Engineer: Which surface of the target does the binder cover?

Analyst: It lies across neighbouring helices of a four helix bundle protein from Bacteroidota, where aromatic and aliphatic side chains mix with polar and charged ones. All structures and binding effects here are computed predictions, not measurements.

Engineer: The target sequence is: MSRSKNEYSIMKDLEVKTYNFAVQGIGLIKSLEKEFPELVNNDLKQSMGSVSINFIDALNAQENEDFAKNIKACYANTQKSAELLHSLGVIENKTLEEQRLLLINDSKNMIDKLDSIISKLIY

The starting antibody Fv is: VH: EVQLVESGGGLVQPGGSLRLSCAASGFRFYDYGRHWVRQAPGKGLEWVGAIDRYGQGPNYADSVKGRFTISADTSKNTAYLQMNSLRAEDTAVYYCARGFTFVFNVLFLYWGQGTLVTVSS VL: DIQMTQSPSSLSASVGDRVTITCRASQVGSQFVAWYQQKPGKAPKLLIYATFILRSGVPSRFSGSGSGTDFTLTISSLQPEDFATYYCQQQESGPVTFGQGTKVEIK

In silico complex, binder last:
């Protein structure tokens, strides 16, 4: 079955966004490990990395059930990442705080798009 | 299941031409472009060139520029490698591969079985 | 173009051994590499992408590491099915380049 050009554009954009989210998230975590180690936990690192992995696995799903499973996992990990980023509180380093706020905003945008995809799933 | 099937390999004399085909099927959701990768007997992997999922924007390794042409018939899910002015060093198994994802479109998850091209007098 | 140099070109190892394969980029320009496994008569299989990320379904004994110009594939406890040739690949767009390969043989 051929996918529409609009769907290809949406999915390509989401891969870029989920990948950049994970890369930038790992970058923030590395900086936190050096300057604010008390703020770092494995849950944040795991959830941010999983966002990209889940989306990539959806892009190569062989069955509708696997596609849906991976999109839903991507959604869940994006929500968890946003919650954990918010729970860090204000970081007392202007550059790192800007990165935190950017990632929270990016997660909200990704959640909206993933929710739209989930609402259209035929299970 | 995703399948890539190469065909058109064989024996050809130096200076000759061959056309390889790569028929694709079973891509459930998305296509990320087609690549040709070759492997000379007992040697490593060498990327040959690529074309995007729309059959546009072919690009090539320096070793084959001007001699090889990549094209596609997207209605048949088939990519082609036209090889002209063949040389002995073009002897290899030629693989067709699909890009992994939109971001990682130069990595290869799915490969064909390969087709042997032998360039010999 | 970025050249990828693998070392060693071949090695002999026993089941259970820890195996390390190194890949060096000729210049800083690619921050990530991929790793492939190839068995005789078969097409390569993608193991690791983005230097660190294990492809789904690949055993956890495989891992990747590195940064800058130096990258490593590690097999923590070699299994009989791991005897193969391994290739690194730089992930920069444009001309794709592979390392020359590392053959892992049973001792």
């Amino acid at each position: 079955m051929s996918r529409s050009k609009n769907e290809y554009s949406i999915m390509k954009d989401l891969e870029v966004k989920t990948y950049n989210f994970a890369v930038q998230g790992i970058g923030l975590i590395k900086s936190l490990e050096k300057e604010f180690p008390e703020l770092v936990n494995n849950d944040l690192k795991q959830s941010m990395g999983s966002v990209s992995i889940n989306f990539i696995d959806a892009l190569n799903a062989q069955e509708n059930e696997d596609f849906a499973k991976n999109i839903k996992a991507c959604y869940a990990n994006t929500q968890k990442s946003a919650e954990l980023l918010h729970s860090l509180g204000v970081i007392e380093n202007k550059t790192l705080e800007e990165q935190r706020l950017l990632l929270i905003n990016d997660s909200k945008n990704m959640i909206d798009k993933l929710d739209s995809i989930i609402s259209k799933l035929i299970y | 299941e995703v399948q890539l099937v190469e065909s058109g390999g064989g024996l050809v004399q130096p200076g000759g031409s061959l056309r390889l085909s790569c028929a694709a099927s079973g891509f459930r959701f998305y296509d990320y472009g087609r690549h040709w990768v070759r492997q000379a007997p007992g040697k490593g992997l060498e990327w040959v060139g690529a074309i995007d999922r729309y059959g546009q924007g072919p690009n090539y390794a320096d070793s084959v520029k001007g001699r090889f042409t990549i094209s596609a018939d997207t209605s048949k899910n088939t990519a082609y490698l036209q090889m002209n002015s063949l040389r002995a060093e073009d002897t290899a198994v030629y693989y067709c591969a699909r890009g992994f994802t939109f971001v990682f479109n130069v990595l290869f998850l799915y490969w064909g079985q390969g087709t042997l091209v032998t360039v010999s007098s | 173009d970025i050249q990828m140099t693998q070392s060693p070109s071949s090695l002999s190892a026993s089941v259970g051994d820890r195996v390390t394969i190194t890949c060096r980029a000729s210049q800083v320009g690619s921050q990530f590499v991929a790793w492939y496994q190839q068995k005789p008569g078969k097409a390569p299989k993608l193991l690791i992408y983005a230097t660190f990320i294990l492809r789904s379904g690949v055993p956890s004994r495989f891992s990747g590491s590195g940064s800058g110009t130096d990258f490593t594939l590690t097999i923590s406890s070699l299994q009989p099915e791991d005897f193969a040739t391994y290739y690194c690949q730089q992930q920069e767009s444009g001309p794709v380049t592979f390392g020359q390969g590392t053959k892992v043989e049973i001792k």

Numbering is sequential along each chain. Binder residues carry VH or VL, and all others belong to the target. How would VH Y30E + VH F104L change engagement?

Analyst: It greatly weakens predicted engagement. In CDR-H1, VH Y30 rests against R3, Y8, M11 and L59 and hydrogen-bonds to E7, whereas glutamate finds no lasting partner. In CDR-H3, VH L104 keeps Y19, loses I56 and adds a backbone hydrogen bond to E15. Losing the tyrosine may matter, but the mutations are not separated.

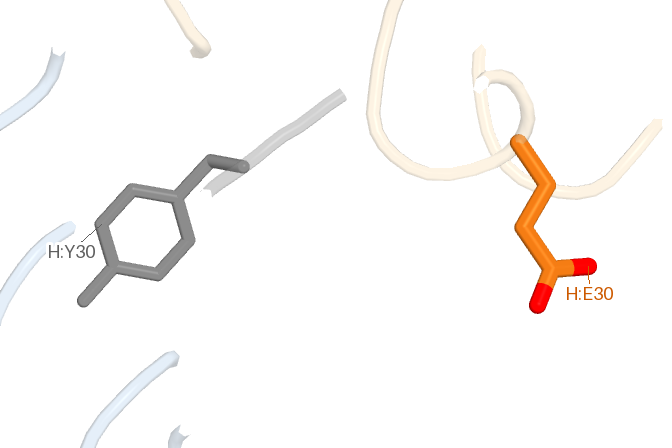
VH Y30E, with the old binder laid onto the new pose; close-ups show old side chains in gray, new ones in orange and any target residues in blue. Dashes in these pictures mark polar contacts in a single prediction; the text counts only contacts that most of the models share.

Engineer: True or false: VH D31E + VH R98Y + VL A50S would cost some binding.

Analyst: True, much predicted binding is lost. Hydrogen bonds from the VH D31 backbone to Y8 and from VH R98 to N60 disappear, as does VL A50's glancing contact with Y19. The binder adopts a different pose.

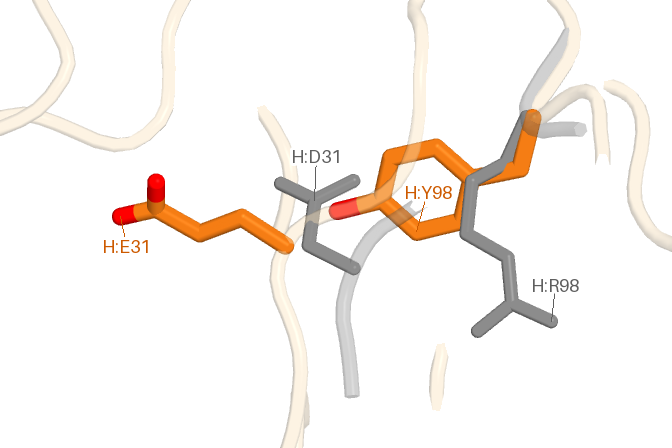
VH D31E + VH R98Y, with the old binder laid onto the new pose.

Engineer: What is the expected outcome of VH Y30L + VH F100I + VH T101H?

Analyst: Binding is expected to fall sharply. In the running best, CDR-H3's VH F100 contacts I56 and N60, while VH T101 hydrogen-bonds to E15 beside I56 and L59. Histidine might crowd that space, and two aromatic rings go too, but the variant cannot be placed reliably.

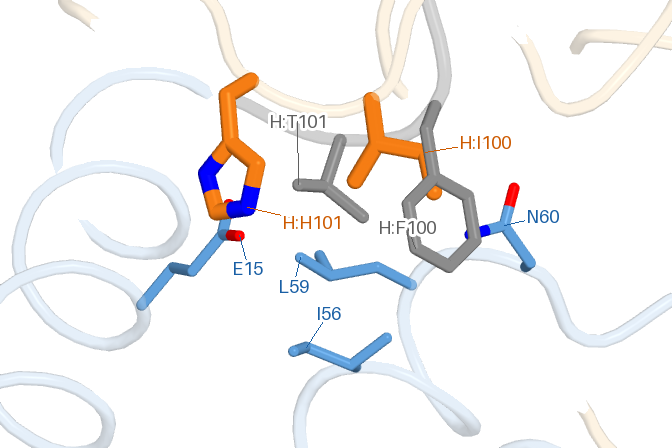
VH T101H + VH F100I, laid onto the earlier pose, with target E15, I56, L59 and N60.

Engineer: Predict which way VH R28N + VH Y30S + VH V103I shifts affinity.

Analyst: Downward; predicted affinity drops steeply. The trial replaces VH R28, which hydrogen-bonds to Q62 and N64, the well-packed VH Y30, and VH V103, which sits against E15 and V16. The resulting pose is too uncertain to explain the drop.

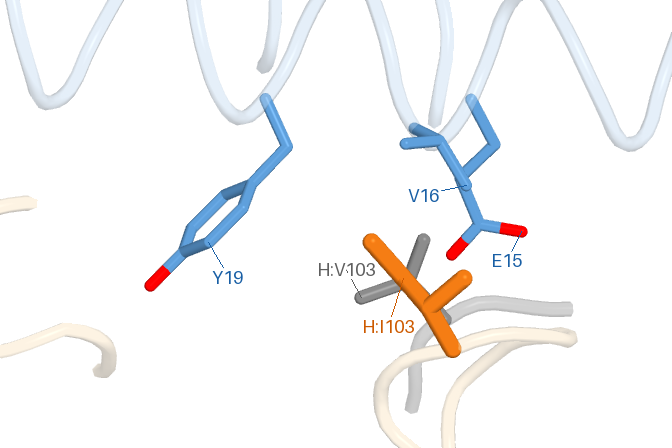
VH V103I with target E15, V16 and Y19.

Engineer: How would VH T101V + VL F32S change engagement?

Analyst: Modelled engagement is far weaker, with no dependable pose. Valine resembles threonine in shape but lacks a hydroxyl to offer E15, and serine removes a CDR-L1 ring that grazes Y19. Either could contribute.

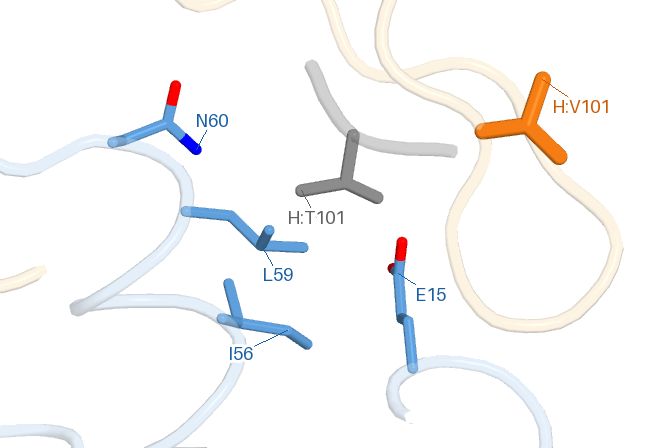
VH T101V, laid onto the earlier pose, with target E15, I56, L59 and N60.

Engineer: True or false: VL F32L + VL S56E would cost some binding.

Analyst: True, the predicted loss is large. CDR-L2's VL S56 hydrogen-bonds to D57; glutamate loses that bond and may be repelled by the like charge. VL L32 no longer brushes Y19, and the pose shifts, shedding CDR-H1 packing against A61, Q62 and E63.

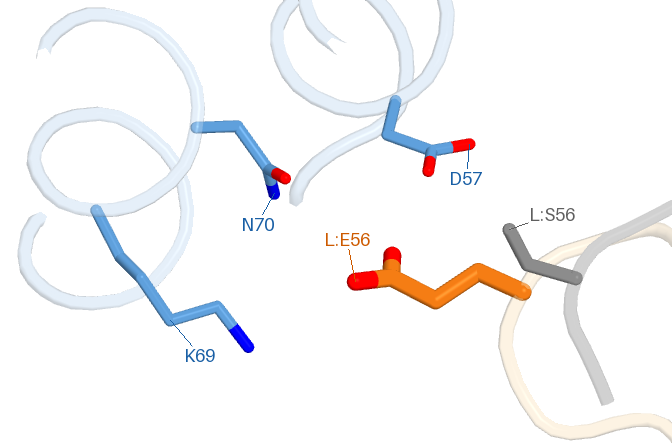
VL S56E with target D57, K69 and N70.

Engineer: What is the expected outcome of VH F104L + VL R55V?

Analyst: Predicted binding improves, making this the running best. VH L104 keeps Y19 but releases I56, and VL V55 grazes I53 where arginine grazed D57. The pose shifts: VL F32 meets V23 and VL Y49 meets Y19, while CDR-H1 loses contacts. The leucine also appears in the unfavorable first trial, so its partner mutation evidently matters.

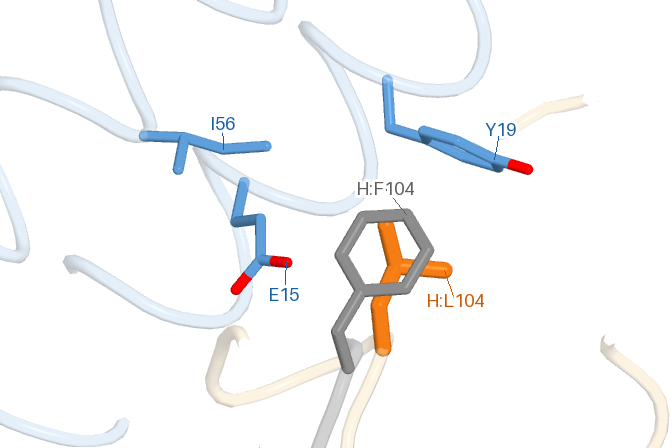
VH F104L with target E15, Y19 and I56.

Engineer: With those carried forward, predict which way VH F102L + VL T51A + VL Q91Y shifts affinity.

Analyst: Far downward in the prediction. VH F102 nestles among Y8, M11, K12 and L59, whereas leucine in this variant only skims E15. Backbone bonds from VH positions 102 and 103 to E15 vanish. VL position 51 has no stable contact either way, and VL Y91 preserves the hydrogen bond to Y19. A loosened CDR-H3 is a plausible cause, though no single mutation can be blamed.

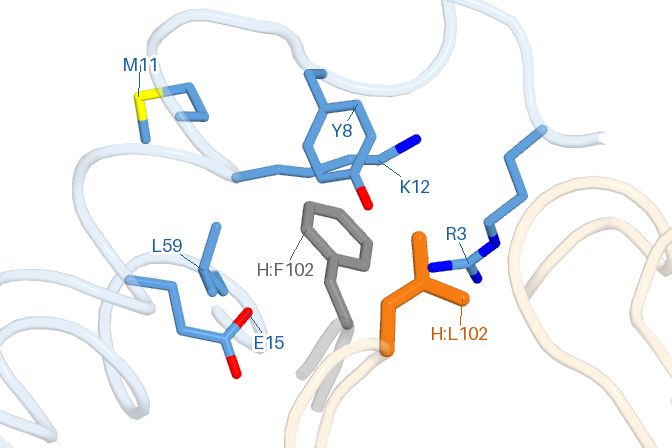
VH F102L with target Y8, M11, K12, E15 and L59.

Engineer: How would VH Y30H + VH F100L change engagement?

Analyst: It weakens computed engagement greatly. VH position 30 now lacks a lasting contact with either side chain. VH L100 keeps I56 and gains a backbone bond to N60, while VH F102 loses M11. These modest changes hardly explain the drop.

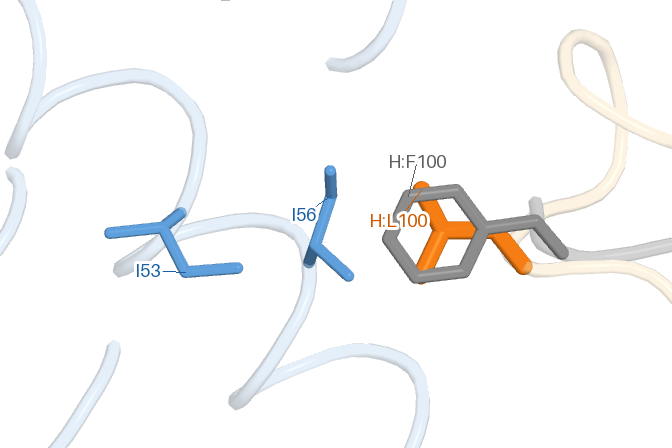
VH F100L with target I53 and I56.

Engineer: True or false: VH R98Y + VL Y49F would cost some binding.

Analyst: True, predicted binding falls heavily and the pose becomes uncertain. The framework residue VL Y49 lies against Y19, I53 and I56 and hydrogen-bonds to S52 and the I53 backbone. Phenylalanine lacks its hydroxyl, and the arginine that bonds to N60 goes too, so lost polar anchoring is a reasonable inference.

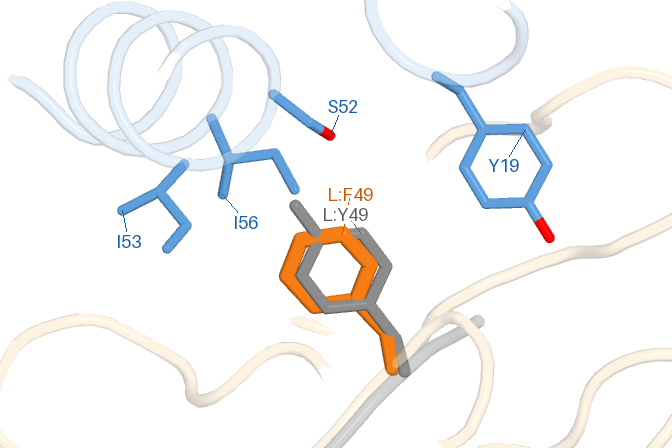
VL Y49F with target Y19, S52, I53 and I56.

Engineer: What is the expected outcome of VH Y30L + VH T101Y?

Analyst: Diminished binding is expected. VH L30 only brushes Y8. VH Y101 trades threonine's E15 bond and I56 packing for a Y8 bond and L59 packing, perhaps because the ring cannot fit where threonine sits.

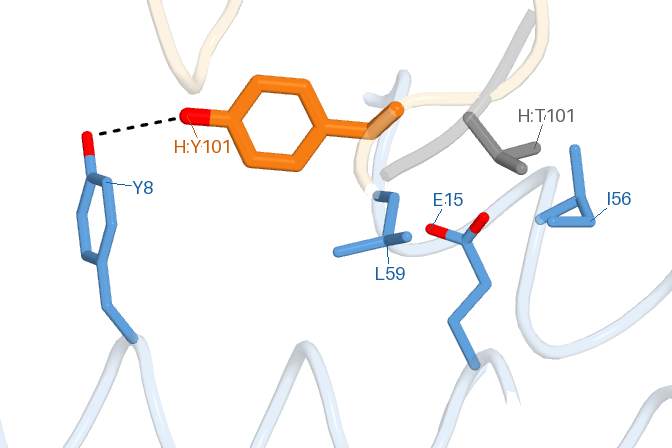
VH T101Y with target Y8, E15, I56 and L59.

Engineer: Predict which way VH Y30R + VH R53W shifts affinity.

Analyst: Downward; modelled affinity drops sharply. CDR-H2's VH R53 both leans on and hydrogen-bonds to Y8, and tryptophan does neither. VL Y49 also loses I53. VH R30 reaches S2, apparently too little compensation.

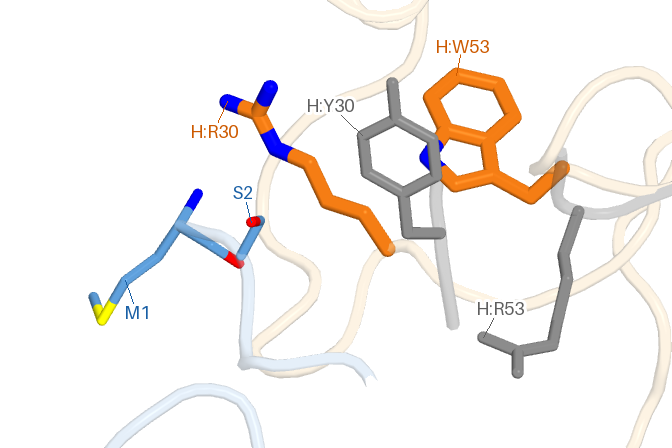
VH Y30R + VH R53W with target M1 and S2, the old binder laid onto the new pose.

Engineer: How would VH R28D + VH T101G + VH F102L change engagement?

Analyst: It strengthens predicted engagement, and all three join the running best. VH D28 has no lasting contact but removes a positive charge near R3. Glycine gives up threonine's E15 bond, yet new hydrogen bonds link the VH F100 backbone to N60, the VH L104 backbone to E15, and VH Y32 to the L59 backbone. This time VH L102 retains Y8, M11, K12, L59 and its E15 backbone bond. Glycine may let the loop settle, though no mutation is isolated.

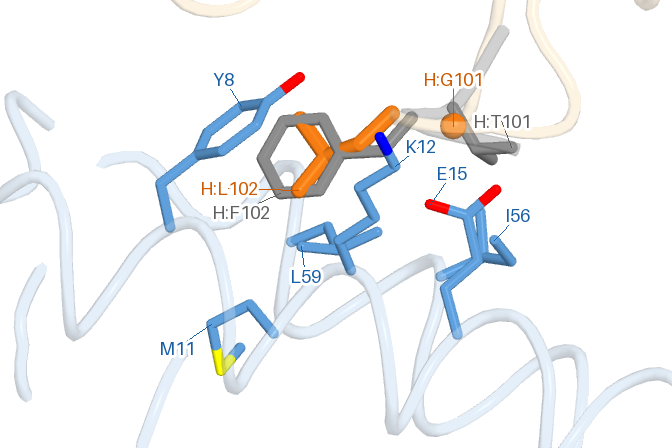
VH F102L + VH T101G with target Y8, M11, K12, E15, I56 and L59.

Engineer: True or false: VH L104P + VH Y110K would cost some binding.

Analyst: True, the computed loss is large. Proline has no backbone NH to donate to E15, and the leucine's Y19 packing disappears too. Neighbouring VH V103 loses V16, suggesting a disturbed loop. VH position 110 merely grazes N60 either way.

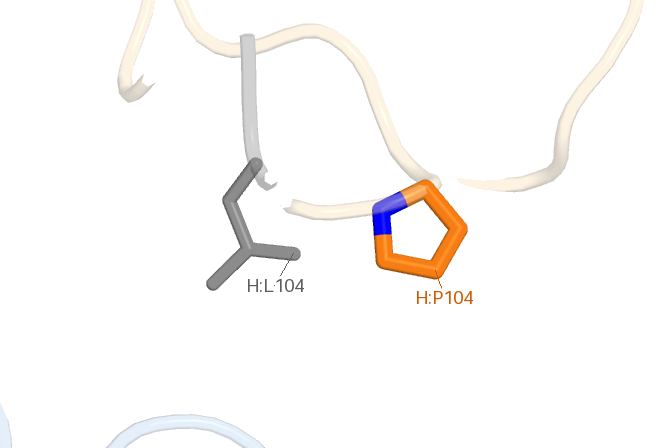
VH L104P, with the old binder laid onto the new pose.

Engineer: What is the expected outcome of VH F100R + VL Y49H + VL S56Y?

Analyst: Much weaker binding is predicted. VH R100 preserves the I56 and N60 contacts. However, VL H49 loses S52 and I53 and scarcely reaches Y19, while VL Y56 loses the D57 bond, so the light chain seems the likelier cause.

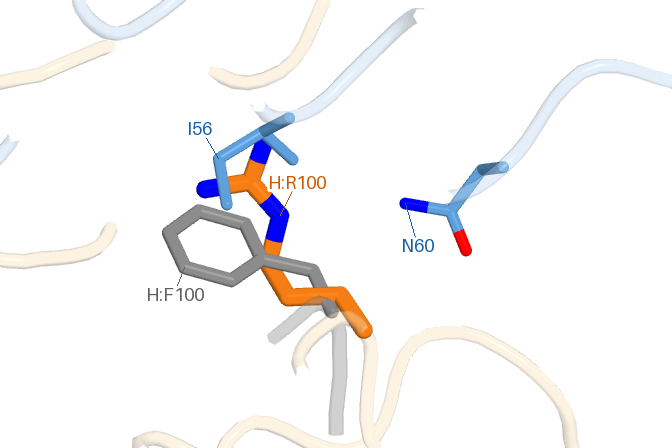
VH F100R with target I56 and N60.

Engineer: Predict which way VH Y32F + VL Y49K shifts affinity.

Analyst: Downward; predicted affinity falls steeply. Without a hydroxyl, VH F32 cannot bond to the L59 backbone. VL K49 exchanges tyrosine's packing and hydrogen bonds for faint contact with I56 and D57. CDR-L2 also loses contacts with Y19, K30 and D57.

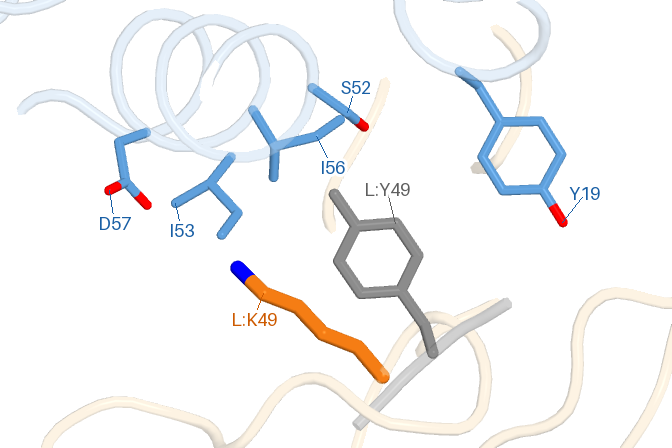
VL Y49K with target Y19, S52, I53, I56 and D57.

Engineer: Which design is best overall?

Analyst: The one carrying VH R28D + VH T101G + VH F102L + VH F104L + VL R55V. It is predicted to bind better than the start, with a confidently modelled interface.

Its sequence is: VH: EVQLVESGGGLVQPGGSLRLSCAASGFDFYDYGRHWVRQAPGKGLEWVGAIDRYGQGPNYADSVKGRFTISADTSKNTAYLQMNSLRAEDTAVYYCARGFGLVLNVLFLYWGQGTLVTVSS VL: DIQMTQSPSSLSASVGDRVTITCRASQVGSQFVAWYQQKPGKAPKLLIYATFILVSGVPSRFSGSGSGTDFTLTISSLQPEDFATYYCQQQESGPVTFGQGTKVEIK

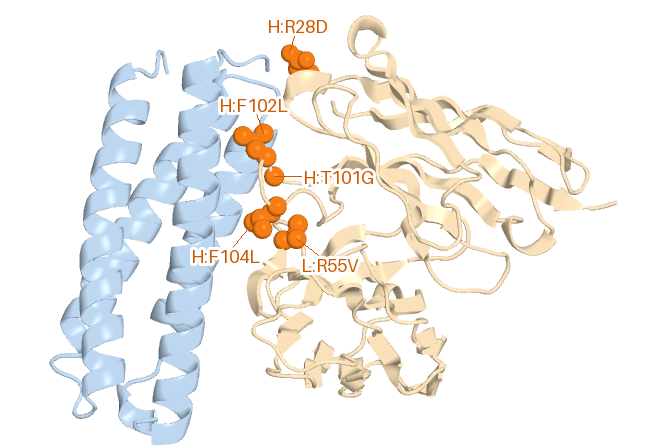
The final complex, with the target pale blue, the binder pale orange and side chains that differ from the start as orange spheres.

Engineer: What does this target want from a binder?

Analyst: The predictions favor a CDR-H3 whose backbone bonds to E15 through VH positions 102 to 104 and to N60 through VH F100. Hydrophobic side chains surround those bonds: VH F100 on I56, VH L102 among Y8, M11, K12 and L59, VH V103 on V16, and VH L104 on Y19. VH L102 is favored in combination with VH G101 and VH D28, not in every setting.

They also favor keeping the arginines VH R53 and VH R98 for Y8 and N60, the tyrosine VH Y32 for the L59 backbone, the tyrosine VL Y49 for Y19, S52 and I53, and the small, polar VL S56 for D57. VL F32, VL F52 and VL I53 provide hydrophobic cover for V23 and I26.

They disfavor proline at VH 104, rings at VH 101, acidic or bulky residues at VL 56, and replacing VL Y49. Since every trial combines mutations, these preferences for single positions remain inferences.